Mutating a nanobody against a Perkinsus olseni DUF4833 protein

The target is a DUF4833 domain-containing protein from Perkinsus olseni, possibly just one domain of it.

Target sequence: MSALKVFEAAPDATGFDNSQPVSLHNMIPAPYDSPALISRQQRLYDQNAMVFIITRNKNDNTVCYRAKFSSPGVFDKEQPIEAYWMDFVKYKDPEMSEEKCRSDLIWIEKKMAYGISATPTSTPNRLKLHLVALPSRDVFLTVDKDGRPRAETQYKGKTVYLLRIYVEAKENLIGVPTVKWVNVHCLDPETGREIVEKIKP

Starting nanobody: EVQLVESGGGLVQAGESLRLSCAASGSISGSEYAGWYRQPPGKQREGVAAINRYDSTLYAESVKGRFAISKANAKNTVYLQMNSLRPEDTAVYYCKVQFFKDSYWGQGTQVTVSS

In silico complex, binder last:
Amino acid sequence: MSALKVFEAAPDATGFDNSQPVSLHNMIPAPYDSPALISRQQRLYDQNAMVFIITRNKNDNTVCYRAKFSSPGVFDKEQPIEAYWMDFVKYKDPEMSEEKCRSDLIWIEKKMAYGISATPTSTPNRLKLHLVALPSRDVFLTVDKDGRPRAETQYKGKTVYLLRIYVEAKENLIGVPTVKWVNVHCLDPETGREIVEKIKP
Amino acid sequence: EVQLVESGGGLVQAGESLRLSCAASGSISGSEYAGWYRQPPGKQREGVAAINRYDSTLYAESVKGRFAISKANAKNTVYLQMNSLRPEDTAVYYCKVQFFKDSYWGQGTQVTVSS
Repeated sequence: MSALKVFEAAPDATGFDNSQPVSLHNMIPAPYDSPALISRQQRLYDQNAMVFIITRNKNDNTVCYRAKFSSPGVFDKEQPIEAYWMDFVKYKDPEMSEEKCRSDLIWIEKKMAYGISATPTSTPNRLKLHLVALPSRDVFLTVDKDGRPRAETQYKGKTVYLLRIYVEAKENLIGVPTVKWVNVHCLDPETGREIVEKIKP
Repeated sequence: EVQLVESGGGLVQAGESLRLSCAASGSISGSEYAGWYRQPPGKQREGVAAINRYDSTLYAESVKGRFAISKANAKNTVYLQMNSLRPEDTAVYYCKVQFFKDSYWGQGTQVTVSS
């Protein structure tokens, strides 16, 4: 952590249970106070195929990255991972079905912002991801021991699972919001603890 | 109040060049992408060029090789260099910045290319 500008929970000092896997629910910082938004995002993570999401403060829209399988534990060869919006700004009712809230990325969003593709590696059922939102980071789509799809990446020599990219932006009364920093939330599968990497733009 | 301000439009002869500027009142460094759109007389607005936060670019087929998009993050400004202009490039040109499903548009600047 010495080179990181990130706060890690101090589980033994703060009373966090470090013996439990960090769920996506526990990794969502309270940038939105609405219980409805928290519940909606938690339901996304409860689905076995959800790999990671991109969120920001003060805008409930959520970019989802969902794995697709052709058979149990085997990624679909044509489209092993898909990206789409959950339009939680337009569909504010927390009881609205996910099918109604989902909208496709338009072609310019795929190409310029949130698109994702995958290419094979020498290891069967391990795919290199090409994420437009994080193009410099090596990320690999795999299946863990419990059959859950994971986005593996490296953090200071450790293999970790990408769970969330959180954008903290300052709203302006006039003009485009200003990005202050980006948190990359990862799970360390060896310890079960959250690692949060802060990136300044 | 206007969040983006375009400038640099005008009347030119075919074959000449213009450089459009779009000054943003907020930061563009973290935006998903910025771009230029145009609305020819009597037609729908169409995409011209886009540039993302990693300087990857897209161009409409009709302008490839003639137009170049760029940005200066320190100045919060997006540029469109338009070379070898043709009468069909006549349009109101609009700047756009996209941030997390929110679109920010300028008021437009007129470009007229006479033959």

The site spans a helical stretch from W107 to Y114, a loop around A133, and strands and loops that include R56, W85 and P177. Numbering runs sequentially along each chain rather than following an antibody scheme. All structures and changes in binding here are predictions, not measurements.

Each mutant is compared with the parent, the best design so far. Mutations are always in the nanobody, mostly in its binding loops, CDR1 to CDR3.

1. Q: What do G30T, Y54K and F99N do, one in each CDR? A: They are predicted to destabilize the complex severely, leaving no reliable pose. G30 only grazes the target, but Y54 rests on target P135, and F99 lies against target R56, A169, P177 and V179. Trading these rings for polar side chains plausibly sacrifices nonpolar packing.

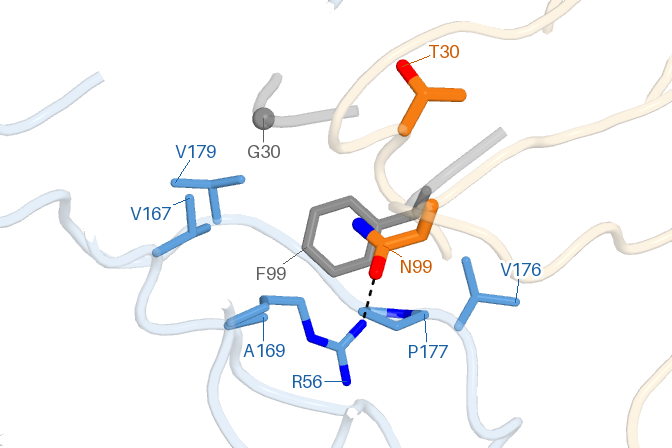
F99N and G30T near target R56, P177 and V179, with old side chains gray, new ones orange and target residues blue. The close-ups each come from a single predicted structure, whose polar contacts are dashed; the description keeps to bonds found in a majority of the models.

2. Q: How does N52V with Y54F and Y104H fare? A: Predicted binding is greatly reduced, and the pose becomes uncertain. In CDR2, N52 hydrogen-bonds to the backbone of target M112 and Y54 to that of target A133. Neither replacement side chain can do so. In CDR3, histidine may also cover target V176 and P177 less well than Y104.

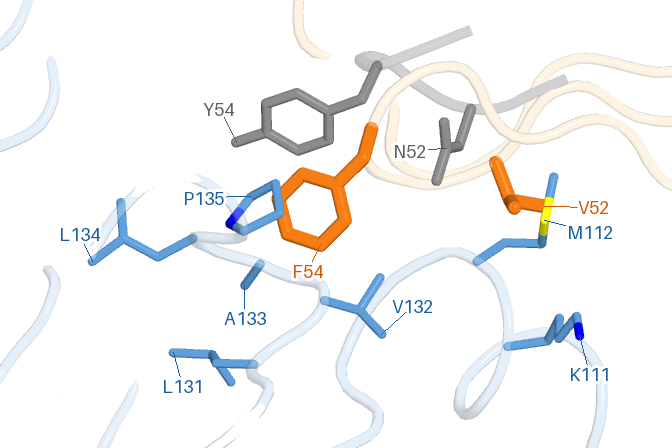
Y54F and N52V, overlaid on the parent's pose, near target M112, A133 and P135.

3. Q: What about G26V in CDR1 with I51L in CDR2? A: Predicted binding is essentially unchanged, and the parent stays. V26 packs against target V176 and T178, while position 51 still just brushes target M112. Nanobody V2 and S25 gain contacts as Q3 and S27 lose them, so the changes may cancel.

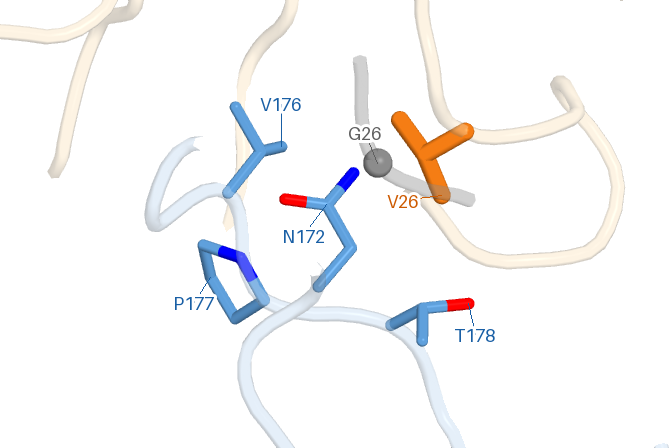
G26V beside target V176 and T178.

4. Q: What happens with Y33R in CDR1 and Y104P in CDR3? A: This mutant is predicted to bind far worse, with no dependable pose. Y33 sits on target I108 and M112, a greasy surface that probably suits a charge poorly. Proline removes the ring lying on target V176 and P177 and may distort CDR3.

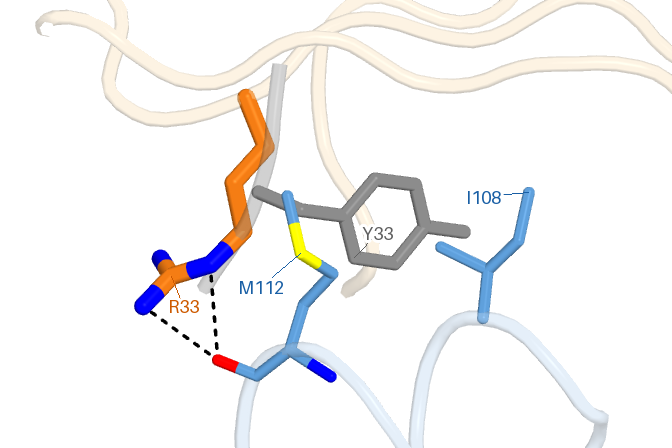
Y33R beside target I108 and M112.

5. Q: And two lysines in CDR2, N52K and Y54K? A: The pair is predicted to destabilize the complex strongly, and no clear pose emerges. Lysine can donate hydrogen bonds, but its long, flexible chain may not reproduce those that N52 and Y54 make to the backbone at target M112 and A133.

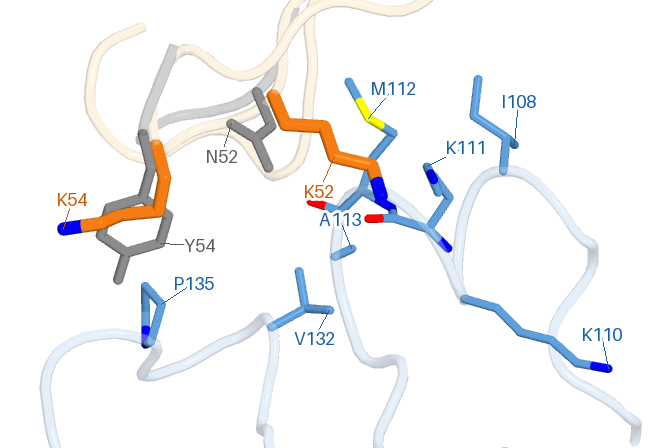
Y54K and N52K, overlaid on the parent's pose, near target M112, V132 and P135.

6. Q: What do G26I and Y33W do in CDR1? A: They greatly reduce predicted binding. I26 packs on target V176, and W33 keeps tyrosine's partners, target I108 and M112. Nanobody Q3 and E32 lose some packing, while A50 gains some. Tryptophan may be too bulky, but the contacts do not explain so large a drop.

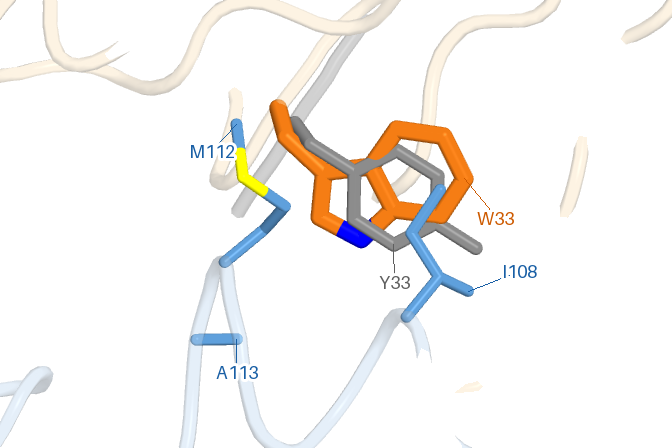
Y33W beside target I108, M112 and A113.

7. Q: How do F100D and K101L fare in CDR3? A: The mutant is predicted to bind much worse and has no trustworthy pose. F100 nestles among target I54, T55, R56, V63, W85 and Y114, while K101 lies against target N61 and W85. Aspartate would put a small, charged group where a large ring fits, a likely cost.

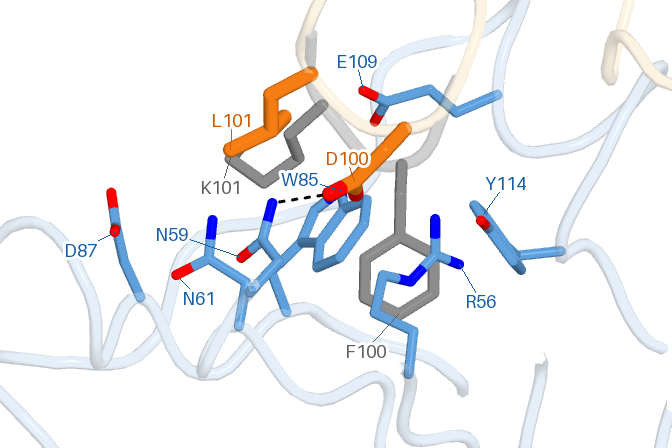
F100D and K101L near target R56, N61, W85 and Y114.

8. Q: What about F100Q and K101T at the same positions? A: Predicted binding falls steeply, again without a reliable pose. Glutamine is neutral, so an added charge cannot explain both results. Losing F100's ring, K101's long side chain, or both is the likelier cause.

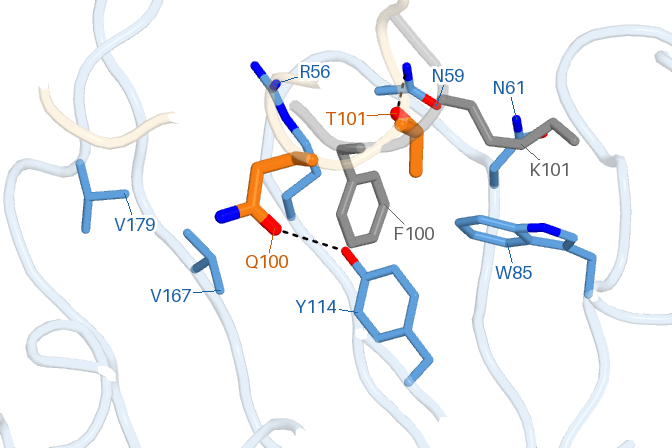
F100Q and K101T near target R56, W85 and Y114.

9. Q: What follows from Y33K in CDR1 and L58I in CDR2? A: The complex is predicted to be far less stable, and its pose is unresolved. Lysine, like arginine earlier, brings charge to target I108 and M112. Isoleucine branches closer to the backbone than leucine, which could spoil L58's fit against target W107, K111 and M112.

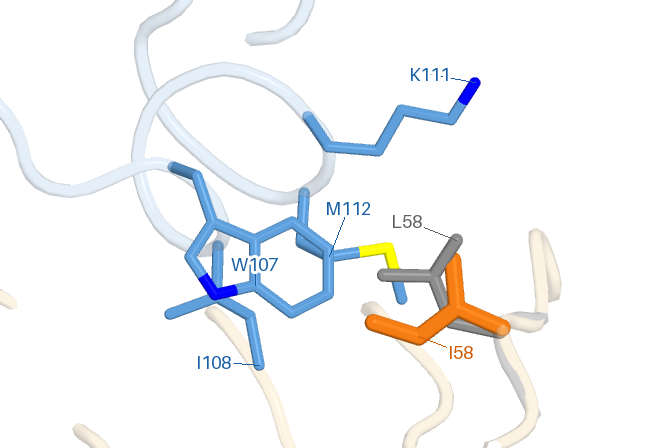
L58I, overlaid on the parent's pose, beside target W107, K111 and M112.

10. Q: What do S31W and E32D in CDR1 do alongside Y54F? A: Predicted binding is improved, and this mutant becomes the parent. W31 grazes target V179, and D32 keeps the hydrogen bond to target Y114. F54 gives up its hydrogen bond but packs on target A133 and P135. Nanobody K101 gains a salt bridge to target D87, while F100 loses touch with target N59. No single mutation can be credited, but Y54F is evidently tolerable here, shifting suspicion in mutant 2 toward N52V or Y104H.

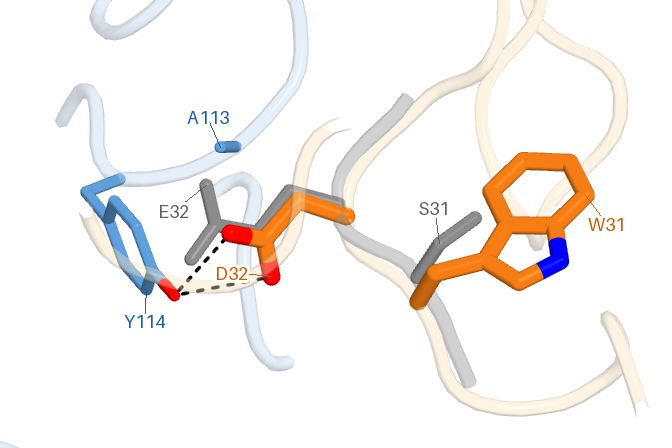
E32D and S31W near target A113 and Y114.

11. Q: How does CDR3 take F99A, K101I and D102H? A: Predicted binding is sharply reduced, with no convincing pose. Alanine cannot fill F99's place among target V167, A169, P177 and V179, and isoleucine cannot form K101's salt bridge to target D87. Either loss could matter. D102 only brushes target N59 in this parent.

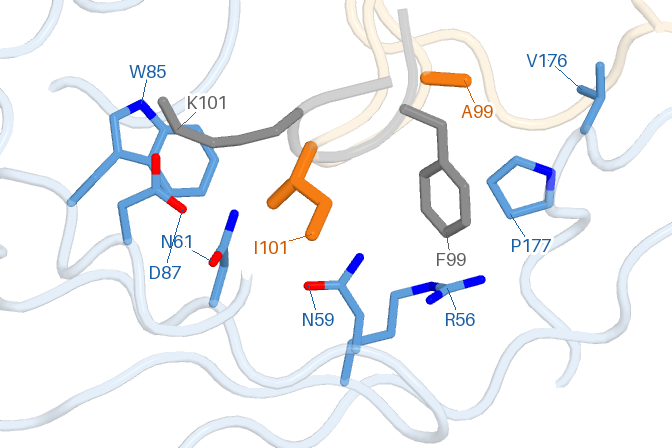
K101I and F99A near target R56, D87 and P177.

12. Q: What about D32T, N52Y and F100W, one per loop? A: Together they are predicted to destabilize the complex greatly, and the pose is indeterminate. The hydrogen bonds from D32 to target Y114 and from N52 to target M112 are both at risk. Tryptophan keeps position 100 aromatic but may overfill its pocket.

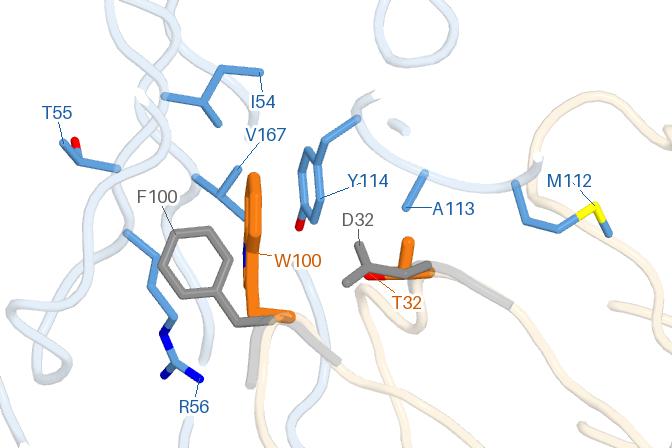
F100W and D32T, overlaid on the parent's pose, near target I54, R56 and Y114.

13. Q: What happens with G30V in CDR1 and R53S in CDR2? A: This mutant is predicted to bind better and is carried forward. The old residues scarcely reach the target, and the new ones make no steady contact, so the effect may be indirect. Nanobody S29 now packs on target T178 and hydrogen-bonds to the backbone of target V179, while W31 hydrogen-bonds to target Y114. Valine, less flexible than glycine, might help shape CDR1.

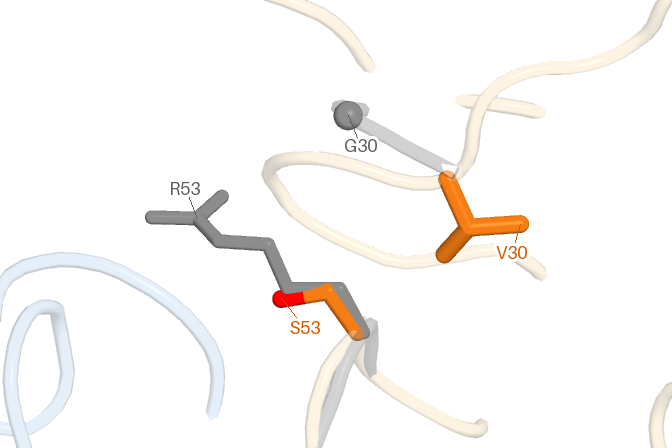
G30V and R53S, with the old nanobody overlaid on the new pose and no target residue close enough to draw.

14. Q: How do Y33L in CDR1 and F54R in CDR2 fare? A: They are predicted to stabilize the complex, and both pass into the parent. L33 packs along the target helix at I108, E109, M112 and A113. R54 hydrogen-bonds to the backbone of target V132 and A133 while still lying on P135. A compact hydrophobe seems to suit the helix, and arginine's several donors the loop, though their contributions cannot be separated. The pose shifts: nanobody V2 engages target I174 to V176, and the recently gained S29 and W31 contacts disappear.

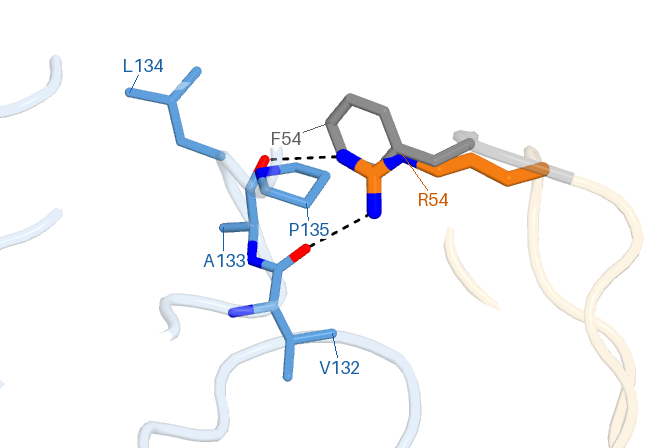
F54R beside target V132, A133 and P135.

15. Q: What do A50H, T57L and D102L do? A: The mutant is predicted to bind far worse, with no credible pose. In CDR2, A50 sits against target I108, where histidine may not fit, and T57 only skims target M112. In CDR3, D102 by now forms a salt bridge with target R56 and a hydrogen bond with target N59, both impossible for leucine's side chain.

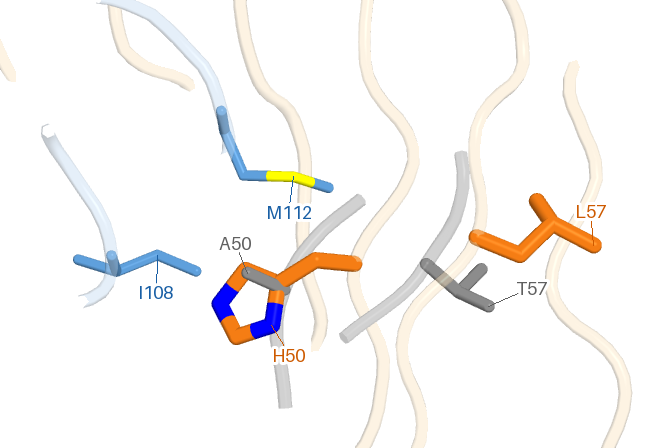
A50H and T57L near target I108 and M112.

16. Q: And T57E in CDR2 with Q98W in CDR3? A: Predicted binding drops a long way. Position 57 stays marginal, but W98 trades glutamine's hydrogen bond to target E109 for packing on target I108. Nanobody V30 and W31 also lose contact with target P177. The added bulk may disturb the fit, though the new charge at 57 could contribute.

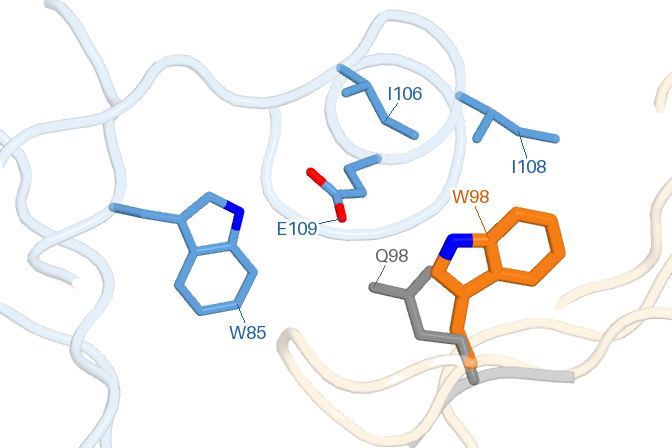
Q98W near target I108 and E109.

17. Q: What comes of N52D, R54Y and Y59F in CDR2? A: They are predicted to destabilize the complex severely, leaving the pose in doubt. Aspartate resembles N52 in shape but cannot donate a hydrogen bond to the backbone of target M112. Tyrosine is unlikely to match R54's bonds to both target V132 and A133. Y59 is only in glancing contact with target W107.

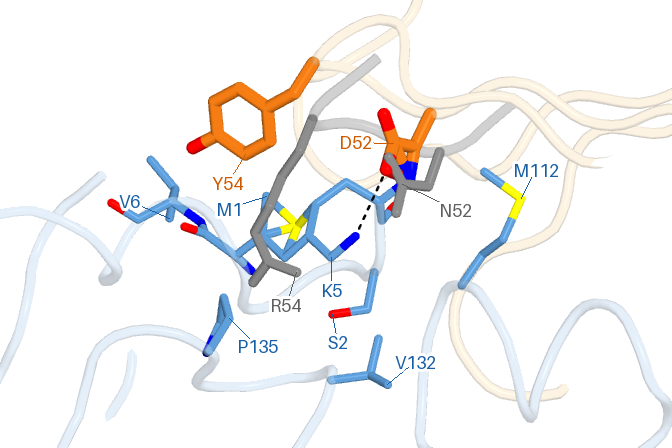
R54Y and N52D near target M112, V132 and P135.

The best design is mutant 14, carrying G30V, S31W, E32D, Y33L, R53S and Y54R relative to the start. It is predicted to bind far better than the starting nanobody, with a confidently modelled interface.

Final nanobody: EVQLVESGGGLVQAGESLRLSCAASGSISVWDLAGWYRQPPGKQREGVAAINSRDSTLYAESVKGRFAISKANAKNTVYLQMNSLRPEDTAVYYCKVQFFKDSYWGQGTQVTVSS

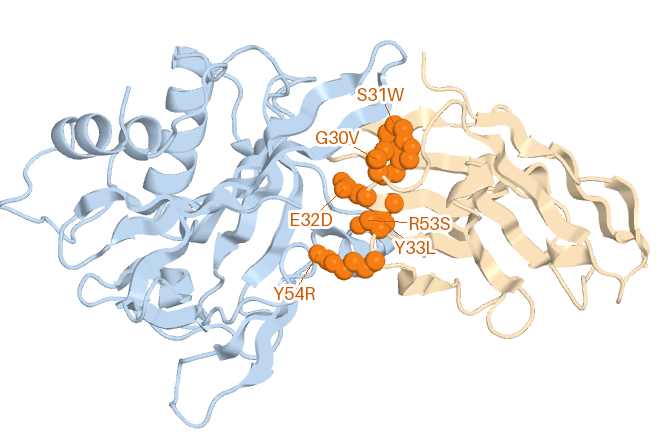
The final complex, with the target pale blue, the nanobody pale orange and side chains that differ from the start as orange spheres.

So what does this target want? Every mutant combines changes, so single-position preferences are inferences. In CDR3, the predictions favor phenylalanines at 99 and 100, the first against target P177 and V179, the second among target I54, W85 and Y114. Around them, they favor polar partners: Q98 for target E109, K101 for target D87 and D102 for target R56.

Along the target helix, they favor modest nonpolar side chains, namely L33, A50 and L58. CDR2 does best with donors for the target backbone: N52 for M112, and R54 for V132 and A133.

The predictions argue against positive charge or tryptophan at 33, extra bulk at 50 or 98, and replacing N52, F99, F100 or K101.